# Fitting a nanobody to the endoribonuclease YoeB

A surface that mixes charged and greasy side chains poses a chemical problem: a binder must cover the hydrophobic parts without leaving charges stranded from water. The site studied here, on YoeB from Oribacterium sinus, spreads this mixture across helices and strands. Our binder is a 121-residue nanobody.

Target sequence: MYELKFTKQASKDYKKALQSNLKDIFEKILDELEQNPYQPPTEKLLGYPIPTFSKRVNIKHRIVYNVDNENNVVKILSMWSHYETI

Starting nanobody: QVQLQESGGGLVQAGGSLRLSCAASGRIDGIIMMGWYRQAPGKERELVATIFGEGIIYYADSVRGRFTIARDNAKNTVYLQMNSLNPEDTAVYYCNAIALDEEEDEIGRYWGQGTQVTVSS

A model of the two together, with the target as the first chain:
Amino acid sequence: MYELKFTKQASKDYKKALQSNLKDIFEKILDELEQNPYQPPTEKLLGYPIPTFSKRVNIKHRIVYNVDNENNVVKILSMWSHYETI
Amino acid sequence: QVQLQESGGGLVQAGGSLRLSCAASGRIDGIIMMGWYRQAPGKERELVATIFGEGIIYYADSVRGRFTIARDNAKNTVYLQMNSLNPEDTAVYYCNAIALDEEEDEIGRYWGQGTQVTVSS
């Protein structure tokens, strides 16, 4: 099981998510990340110094996170990222 | 490291009340959110209630009007007053916090060990 950590931006995003109609899907995804951050579907993002991924919440939002397997930590970088291109 | 300790669970008859407490300890620089989740046997863990640092409160629809969350900021303690309990409320109740760990300078999601609430018919 992985511990979840959050950037300051991700903690602000989390508050927004809990106050939205998307709260249940955000919580489900966070629970999945605690169990297995590699569970499909997920997209690996290139150009990061450690393995970094994106999980889609819906057509507008995604959760961006990296994985530290040495410490079993998933760090959430953002949770309210918008797709600017649909 | 942030640590959460729940208390107040037990056996109660339908229509009764219980009050859960959860104290947060450790090297805490700030608590962003505290709340309660529950997990019934064979079910996924679900959000029950959350209180934010600025006092905004959220309740799940299944408990609205019956449960009340409150926070004692001086003691880093959150309470869940559960009234009009029914057998469907039977679950392990977990305290949860999103907090800044002062030693690691990182924000984490932390869980208590859980406390059993059993509502008999």

All structures and binding changes come from a computational model that evaluates predicted interfaces, and none is measured. Numbering is sequential along each chain, without an antibody scheme. Each trial mutates the parent, meaning the best design so far. Mutated residues always belong to the binder, and the residues they touch belong to the target.

## CDR3 and the neighboring loops

Trial 1 makes Arg109Phe and Tyr110Leu in CDR3. Arg109 pairs its backbone with target Leu4, packs on Leu4, Phe6 and Tyr14, hydrogen-bonds to Tyr14, and forms salt bridges with Glu27, Asp31 and Glu34. Tyr110 hydrogen-bonds to Lys5. With both mutations, binding is expected to decrease relative to the parent. No reliable complex emerges. A rigid ring may fit poorly where a flexible chain lay, though either mutation could be responsible.

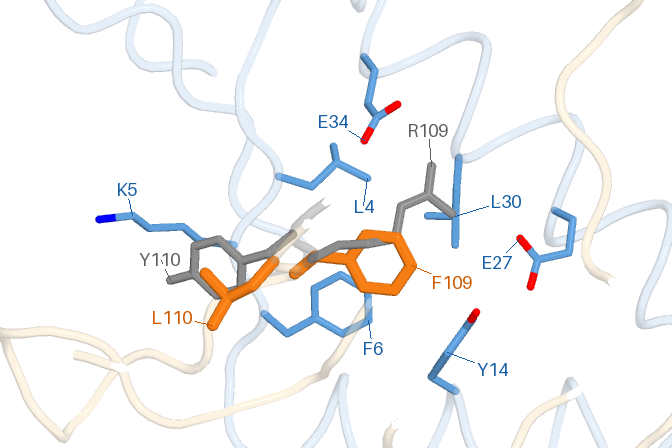
Arg109Phe and Tyr110Leu near target Leu4, Lys5, Phe6 and Tyr14, with old side chains gray, new ones orange and target residues blue. Throughout, dashed lines are the polar contacts of just the one model drawn; the text goes by what most predictions agree on, which may be fewer bonds.

Trial 2 combines Met33Ser in CDR1 with Glu54Gln and Tyr58Asp in CDR2. Met33 packs on target Tyr14 and Leu18, Glu54 pairs with Lys15, and Tyr58 packs against and hydrogen-bonds to Lys23. Together they make for an essentially unchanged binder in the prediction. Ser33 and Gln54 hold no steady contact, while Asp58 forms a salt bridge with Lys23 that may offset those losses.

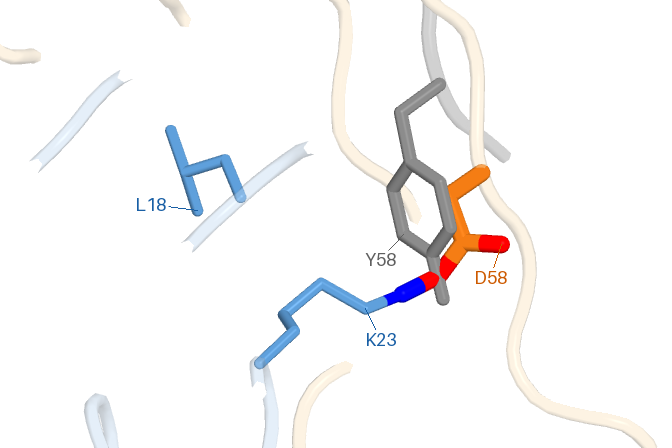
Tyr58Asp beside target Leu18 and Lys23.

Trial 3 makes Phe52Tyr in CDR2 and Gly108Leu in CDR3. Phe52 rests on target Lys15 and Leu18, and Gly108 grazes Leu4, Lys5 and Phe6. The pair gives a predicted affinity that is severely compromised. The binder cannot be placed with confidence. Both mutations add bulk, so crowding at either position is plausible.

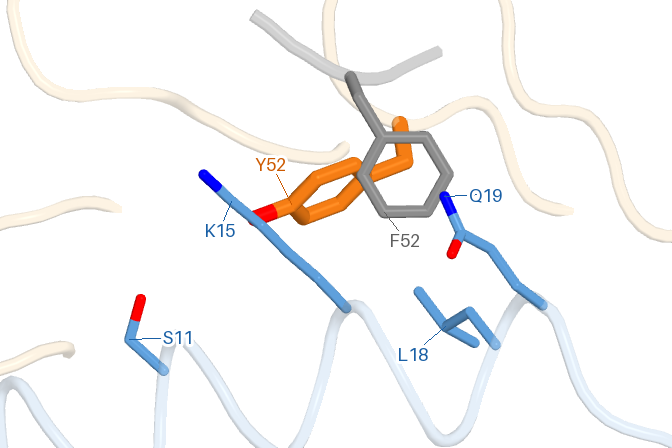
Phe52Tyr near target Lys15, Leu18 and Gln19.

Trial 4 makes Ile32Met, Ile107Leu and Arg109Tyr. Ile32, in CDR1, brushes target Ser11. Ile107 pairs its backbone with Phe6 and packs on Phe6, Lys8 and Ser11, while Arg109 holds its network of contacts. Predicted affinity goes down sharply, and the pose is uncertain. A ring at 109 is again a suspect, although it is not tested alone.

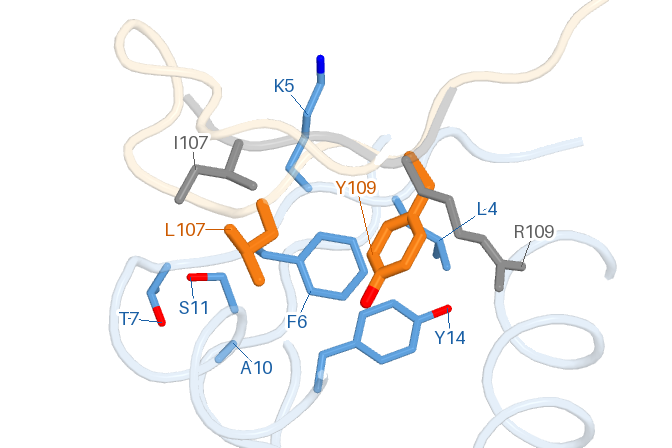
Arg109Tyr and Ile107Leu, overlaid on the parent's pose near target Leu4, Phe6, Ser11 and Tyr14.

## The helix face and the strand beside it

Trial 5 makes Met33Phe and Ile56Leu. Met33 covers target Tyr14 and Leu18, and Ile56, in CDR2, only skims Gln19. Binding is expected to stay about level with the parent. Both replacements reproduce the old contacts, suggesting that these positions tolerate different hydrophobic shapes. Elsewhere, binder Arg45 loses its salt bridge with Glu34, and binder Glu106 its bridge with Lys75, at little apparent cost.

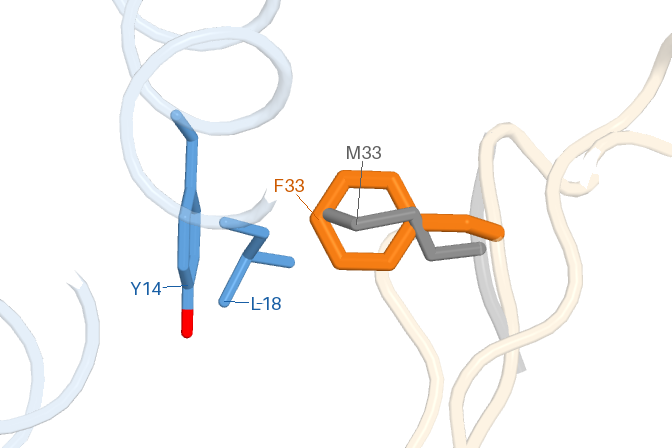
Met33Phe against target Tyr14 and Leu18.

Trial 6 makes Phe52Ala, Ile98Leu and Ile107Leu. Phe52 lies on target Lys15 and Leu18, Ile98 in CDR3 on Tyr14, and Ile107 along Phe6, Lys8 and Ser11. The set makes for a binder predicted to be about equal to the parent. Ala52 loses contact, but Leu98 reaches Phe6 as well as Tyr14, and Leu107 keeps the backbone bond and the packing on Ser11. The ring at 52 appears dispensable, at least in this company.

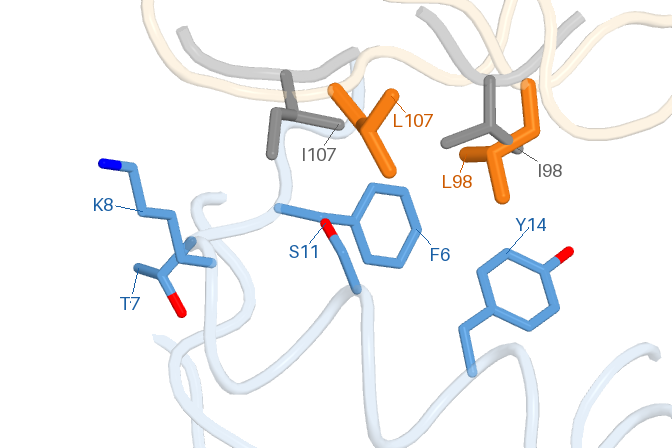
Ile107Leu and Ile98Leu near target Phe6, Ser11 and Tyr14.

Trial 7 makes Ile32Pro and Arg109Ile. Ile32 lightly touches target Ser11, and Arg109 spans from Leu4 to the acidic residues. These give a modelled affinity that is badly compromised, with no dependable pose. Proline restricts the backbone and isoleucine branches close to it, so either might disturb its loop's fit.

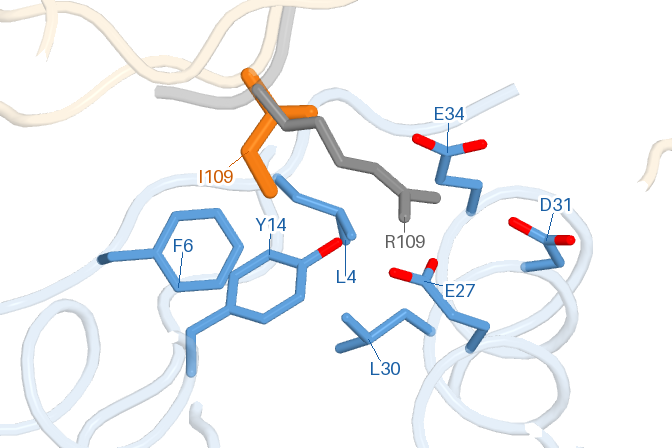
Arg109Ile, overlaid on the parent's pose near target Leu4, Phe6, Tyr14 and Glu34.

Trial 8 pairs Ile98Leu with Ile107Tyr. Ile98 touches target Tyr14, and Ile107 touches Phe6, Lys8 and Ser11. Predicted affinity goes up, and this variant becomes the parent. Leu98 packs on Phe6, while Tyr107 keeps the backbone bond to Phe6 and lies against Lys8 and Ser11. Binder Tyr37 gains a hydrogen bond to Tyr14, although binder Arg109 lets go of Leu4 and Tyr110 of Lys5. Trial 6 also contained Leu98 without a gain, so the ring at 107 may contribute, but the other differences prevent a clean comparison.

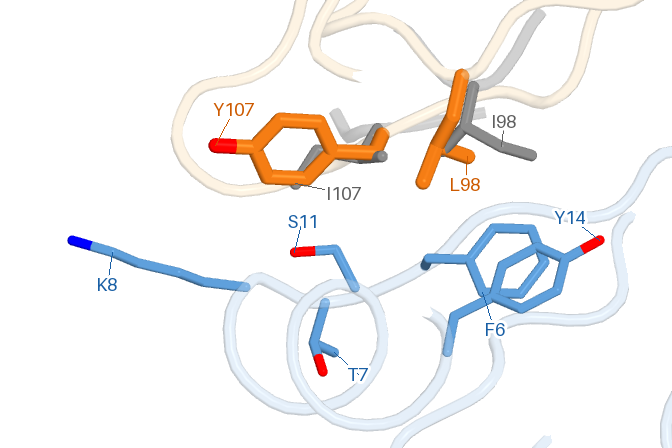
Ile107Tyr and Ile98Leu near target Phe6, Lys8, Ser11 and Tyr14.

## Around the target's lysines

Trial 9 makes Tyr58Val with two CDR3 mutations, Asp101Ala and Glu106Asp. Tyr58 engages target Lys23, Asp101 grazes Lys5, and Glu106 packs on Lys5 and pairs with Lys75. Binding is expected to increase greatly, and all three mutations carry forward. Val58 packs on Leu18, Gln19 and Lys23, Ala101 packs on Lys5, and Asp106 packs against Lys75 while keeping the salt bridge. Binder Ile32 and Phe52 also gain contacts, with Lys15 and Gln19 respectively. Shorter side chains may let the surfaces sit closer, but no single mutation can claim the gain.

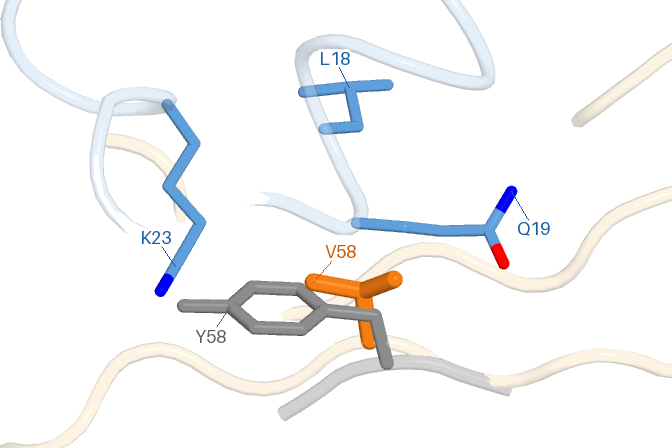
Tyr58Val near target Leu18, Gln19 and Lys23.

Trial 10 makes Ile32Phe, Phe52Ile and Ile56Asp. Ile32 packs on target Lys15, Phe52 on Lys15, Leu18 and Gln19, and Ile56 on Gln19. The computed result is a practically unchanged binder. Phe32 covers Ser11 and Lys15, and Ile52 retains Lys15 and Leu18. Asp56 forms a salt bridge with Lys15 while binder Glu54 loses its own, so one acid may simply be replacing another.

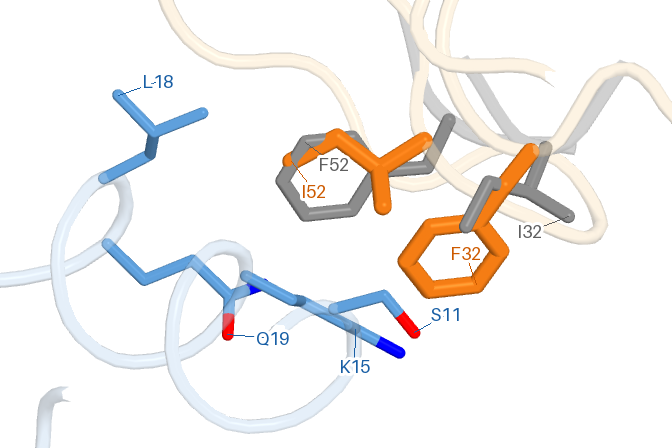
Phe52Ile and Ile32Phe near target Ser11, Lys15 and Leu18.

Trial 11 makes only Ile32Phe and Ile56Asp, replacing the residues that touch target Lys15 and Gln19 respectively. This gives a predicted affinity that is roughly conserved. Phe32 and Asp56 make the same contacts as in trial 10, and comparing the trials suggests that phenylalanine and isoleucine serve about equally at 52. The added salt bridge brings no evident gain, perhaps because exposed charges are already well solvated.

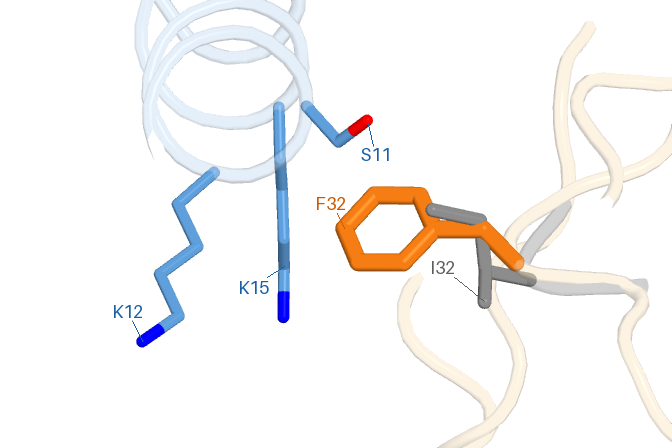
Ile32Phe near target Ser11, Lys12 and Lys15.

## The strand edge and the hydrophobic patch

Trial 12 makes Ile32Phe, Phe52Ile, Gly108Thr and Arg109Leu. Ile32 and Phe52 both lie on target Lys15, with Phe52 also on Leu18 and Gln19. Gly108 grazes Leu4, and Arg109 contacts Phe6, Tyr14, Glu27, Asp31 and Glu34. Predicted affinity goes up, and this design becomes the parent.

Phe32 and Ile52 pack as in trial 10, where they brought no net gain, which points toward the CDR3 pair. Thr108 packs on Glu3 and hydrogen-bonds to Lys5. Leu109 gives up the salt bridges but restores backbone pairing and packing with Leu4. Binder Glu104 also regains its bridge to Lys5, and Trp111 its hydrogen bond to Glu34. A closer fit along the strand seems to outweigh the lost charge pairs.

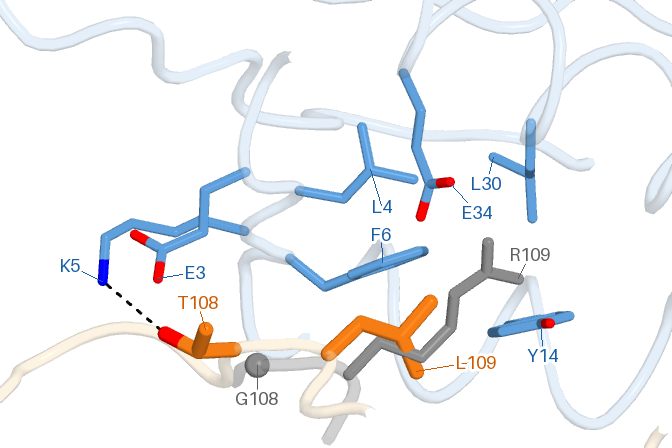
Arg109Leu and Gly108Thr along target Glu3, Leu4, Lys5 and Phe6.

Trial 13 makes Thr50Gln in CDR2 and the reversion Leu98Ile. Thr50 skims target Leu18, and Leu98 packs on Phe6 and Ser11. Binding is expected to decrease steeply, so the parent stays. Gln50 hydrogen-bonds to Tyr14, Ile98 packs on Phe6 and Tyr14, and binder Met33 loses Leu18. These contacts do not explain so large a drop, though a longer polar side chain at 50 may disturb the hydrophobic patch.

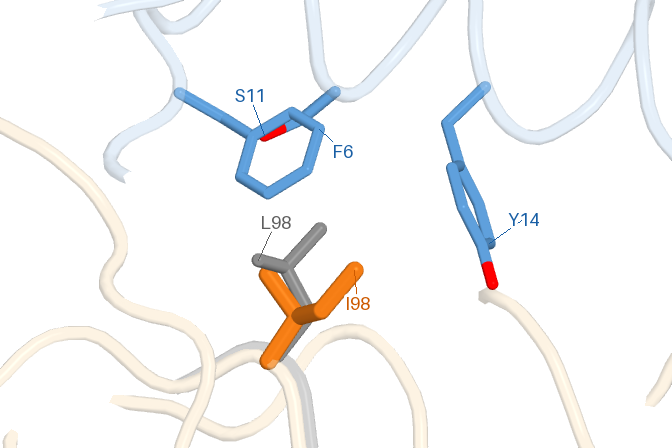
Leu98Ile near target Phe6, Ser11 and Tyr14.

Trial 14 makes Phe32Gln, Met33Gly and Val58Met. Phe32 covers target Ser11 and Lys15, Met33 covers Tyr14 and Leu18, and Val58 covers Leu18 and Lys23. The combination makes for a much worse binder in the model. Gln32 hydrogen-bonds to Ser11 and Lys15, Gly33 makes no lasting contact, and Met58 packs only on Gln19. Serine at 33 was tolerated in trial 2, so the cost may come from losing packing at several positions together.

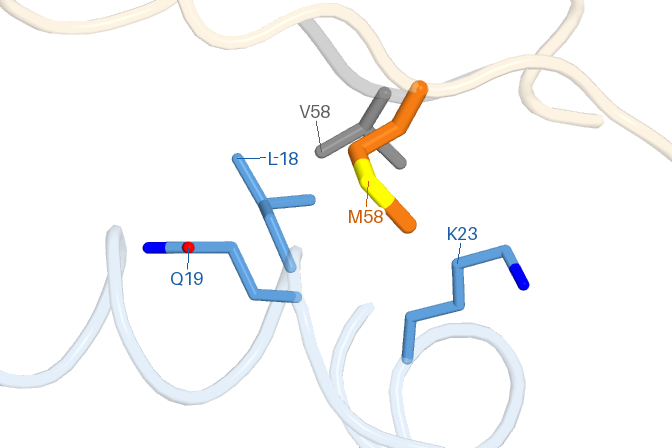
Val58Met near target Leu18, Gln19 and Lys23.

Trial 15 makes Ile56Val, Asp106Ser, Thr108Ser and Leu109Lys. Ile56 touches target Gln19, Asp106 pairs with Lys75, Thr108 engages Glu3 and Lys5, and Leu109 holds Leu4. These give a predicted affinity that is compromised. Val56 adds Lys15, Ser106 moves from Lys75 to Lys5, and Ser108 scarcely reaches the strand. Lys109 behaves much like the earlier arginine, contacting Phe6, Tyr14 and Glu27 while releasing Leu4. Again, charge pairing seems a poor exchange for the strand contacts.

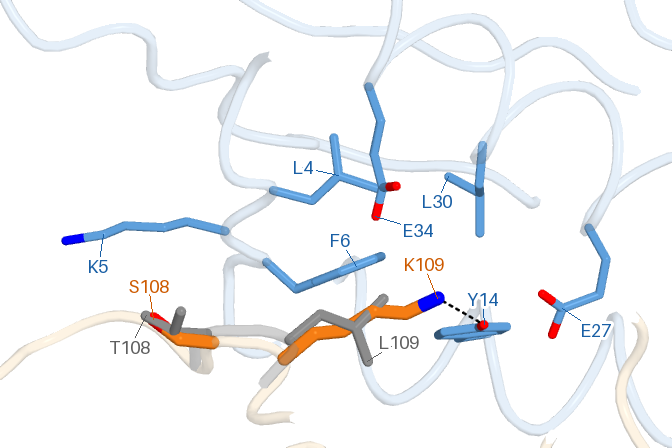
Leu109Lys and Thr108Ser near target Leu4, Lys5, Tyr14 and Glu27.

## CDR3 alongside target Phe6

Trial 16 makes Asp29Phe and Tyr107Phe. Asp29, in CDR1, has no stable target contact, and Tyr107 pairs its backbone with target Phe6. Predicted affinity stays about the same. Phe29 remains out of contact, while Phe107 keeps the backbone bond and packs on Ser11. The tyrosine hydroxyl therefore appears unnecessary.

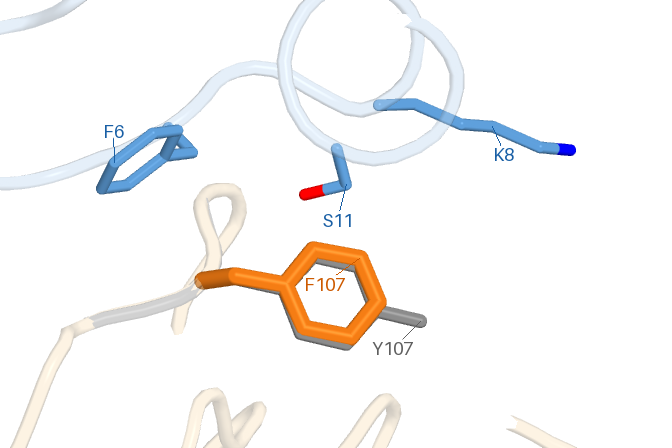
Tyr107Phe near target Phe6, Lys8 and Ser11.

Trial 17 makes Tyr59Met and Tyr107Val. Tyr59, in CDR2, brushes target Lys23, and Tyr107 bonds to the Phe6 backbone. Binding is expected to decrease relative to the parent. Met59 has no steady contact, and Val107 keeps the backbone bond and touches Ser11. However, binder Phe32 loses Ser11 and Lys15, and binder Tyr37 loses its bond to Tyr14. The ring at 107 may help position neighboring residues, though Met59 could share the blame.

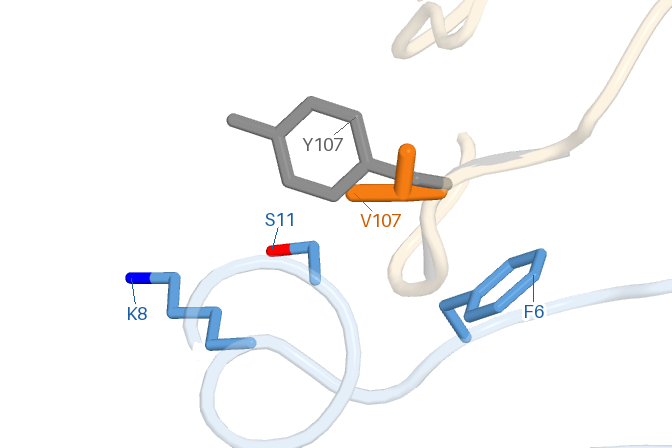
Tyr107Val near target Phe6, Lys8 and Ser11.

Trial 18 makes Asp105Tyr, Tyr107Gly and Leu109Ser, all in CDR3. Asp105 has no consistent target contact, while Tyr107 and Leu109 pair their backbones with target Phe6 and Leu4. These make for a far worse predicted binder, with no trustworthy pose. Glycine's flexibility and the loss of leucine's packing may together loosen the strand pairing.

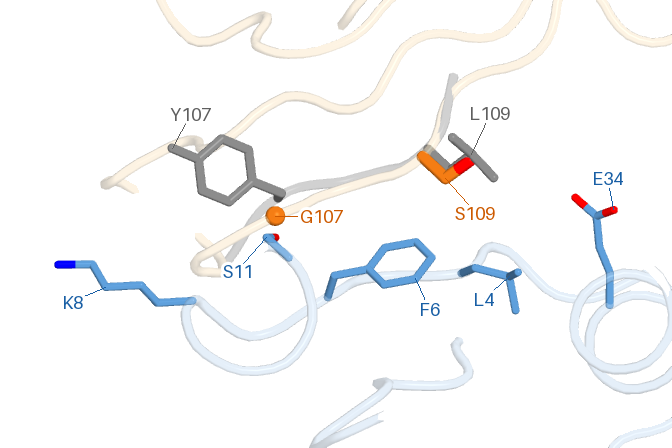
Tyr107Gly and Leu109Ser near target Leu4, Phe6 and Ser11.

## What the target wants

The best design is that of trial 12, which also carries the mutations of trials 8 and 9. It is predicted to bind far better than the start, with a confidently modelled interface.

Final nanobody: QVQLQESGGGLVQAGGSLRLSCAASGRIDGIFMMGWYRQAPGKERELVATIIGEGIIVYADSVRGRFTIARDNAKNTVYLQMNSLNPEDTAVYYCNALALAEEEDDYTLYWGQGTQVTVSS

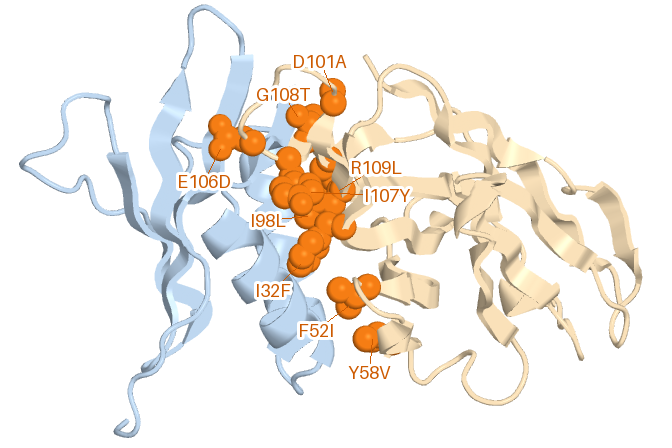
The final complex, with the target pale blue, the binder pale orange and side chains that differ from the start as orange spheres.

The predictions favor a CDR3 whose backbone pairs with target Phe6 and Leu4 through binder positions 107 and 109. The preferred side chains are an aromatic ring at 107, threonine at 108 and leucine at 109, with leucine at 98 against Phe6. On the helical face, they favor hydrophobic cover of target Tyr14, Lys15 and Leu18 by binder positions 32, 33 and 52, with a compact valine at 58.

Polar contacts complete the modelled interface. Binder Glu104 and Asp106 meet target Lys5 and Lys75, while framework Tyr37, Arg45 and Trp111 serve the acidic Glu27, Asp31 and Glu34.

The predictions discourage aromatic residues, isoleucine or serine at 109, small residues at 107, glutamine at 50, and removing packing from several helix-facing positions at once. Each warning rests on combined mutations and is therefore tentative. Overall, they favor close packing and backbone pairing over additional salt bridges.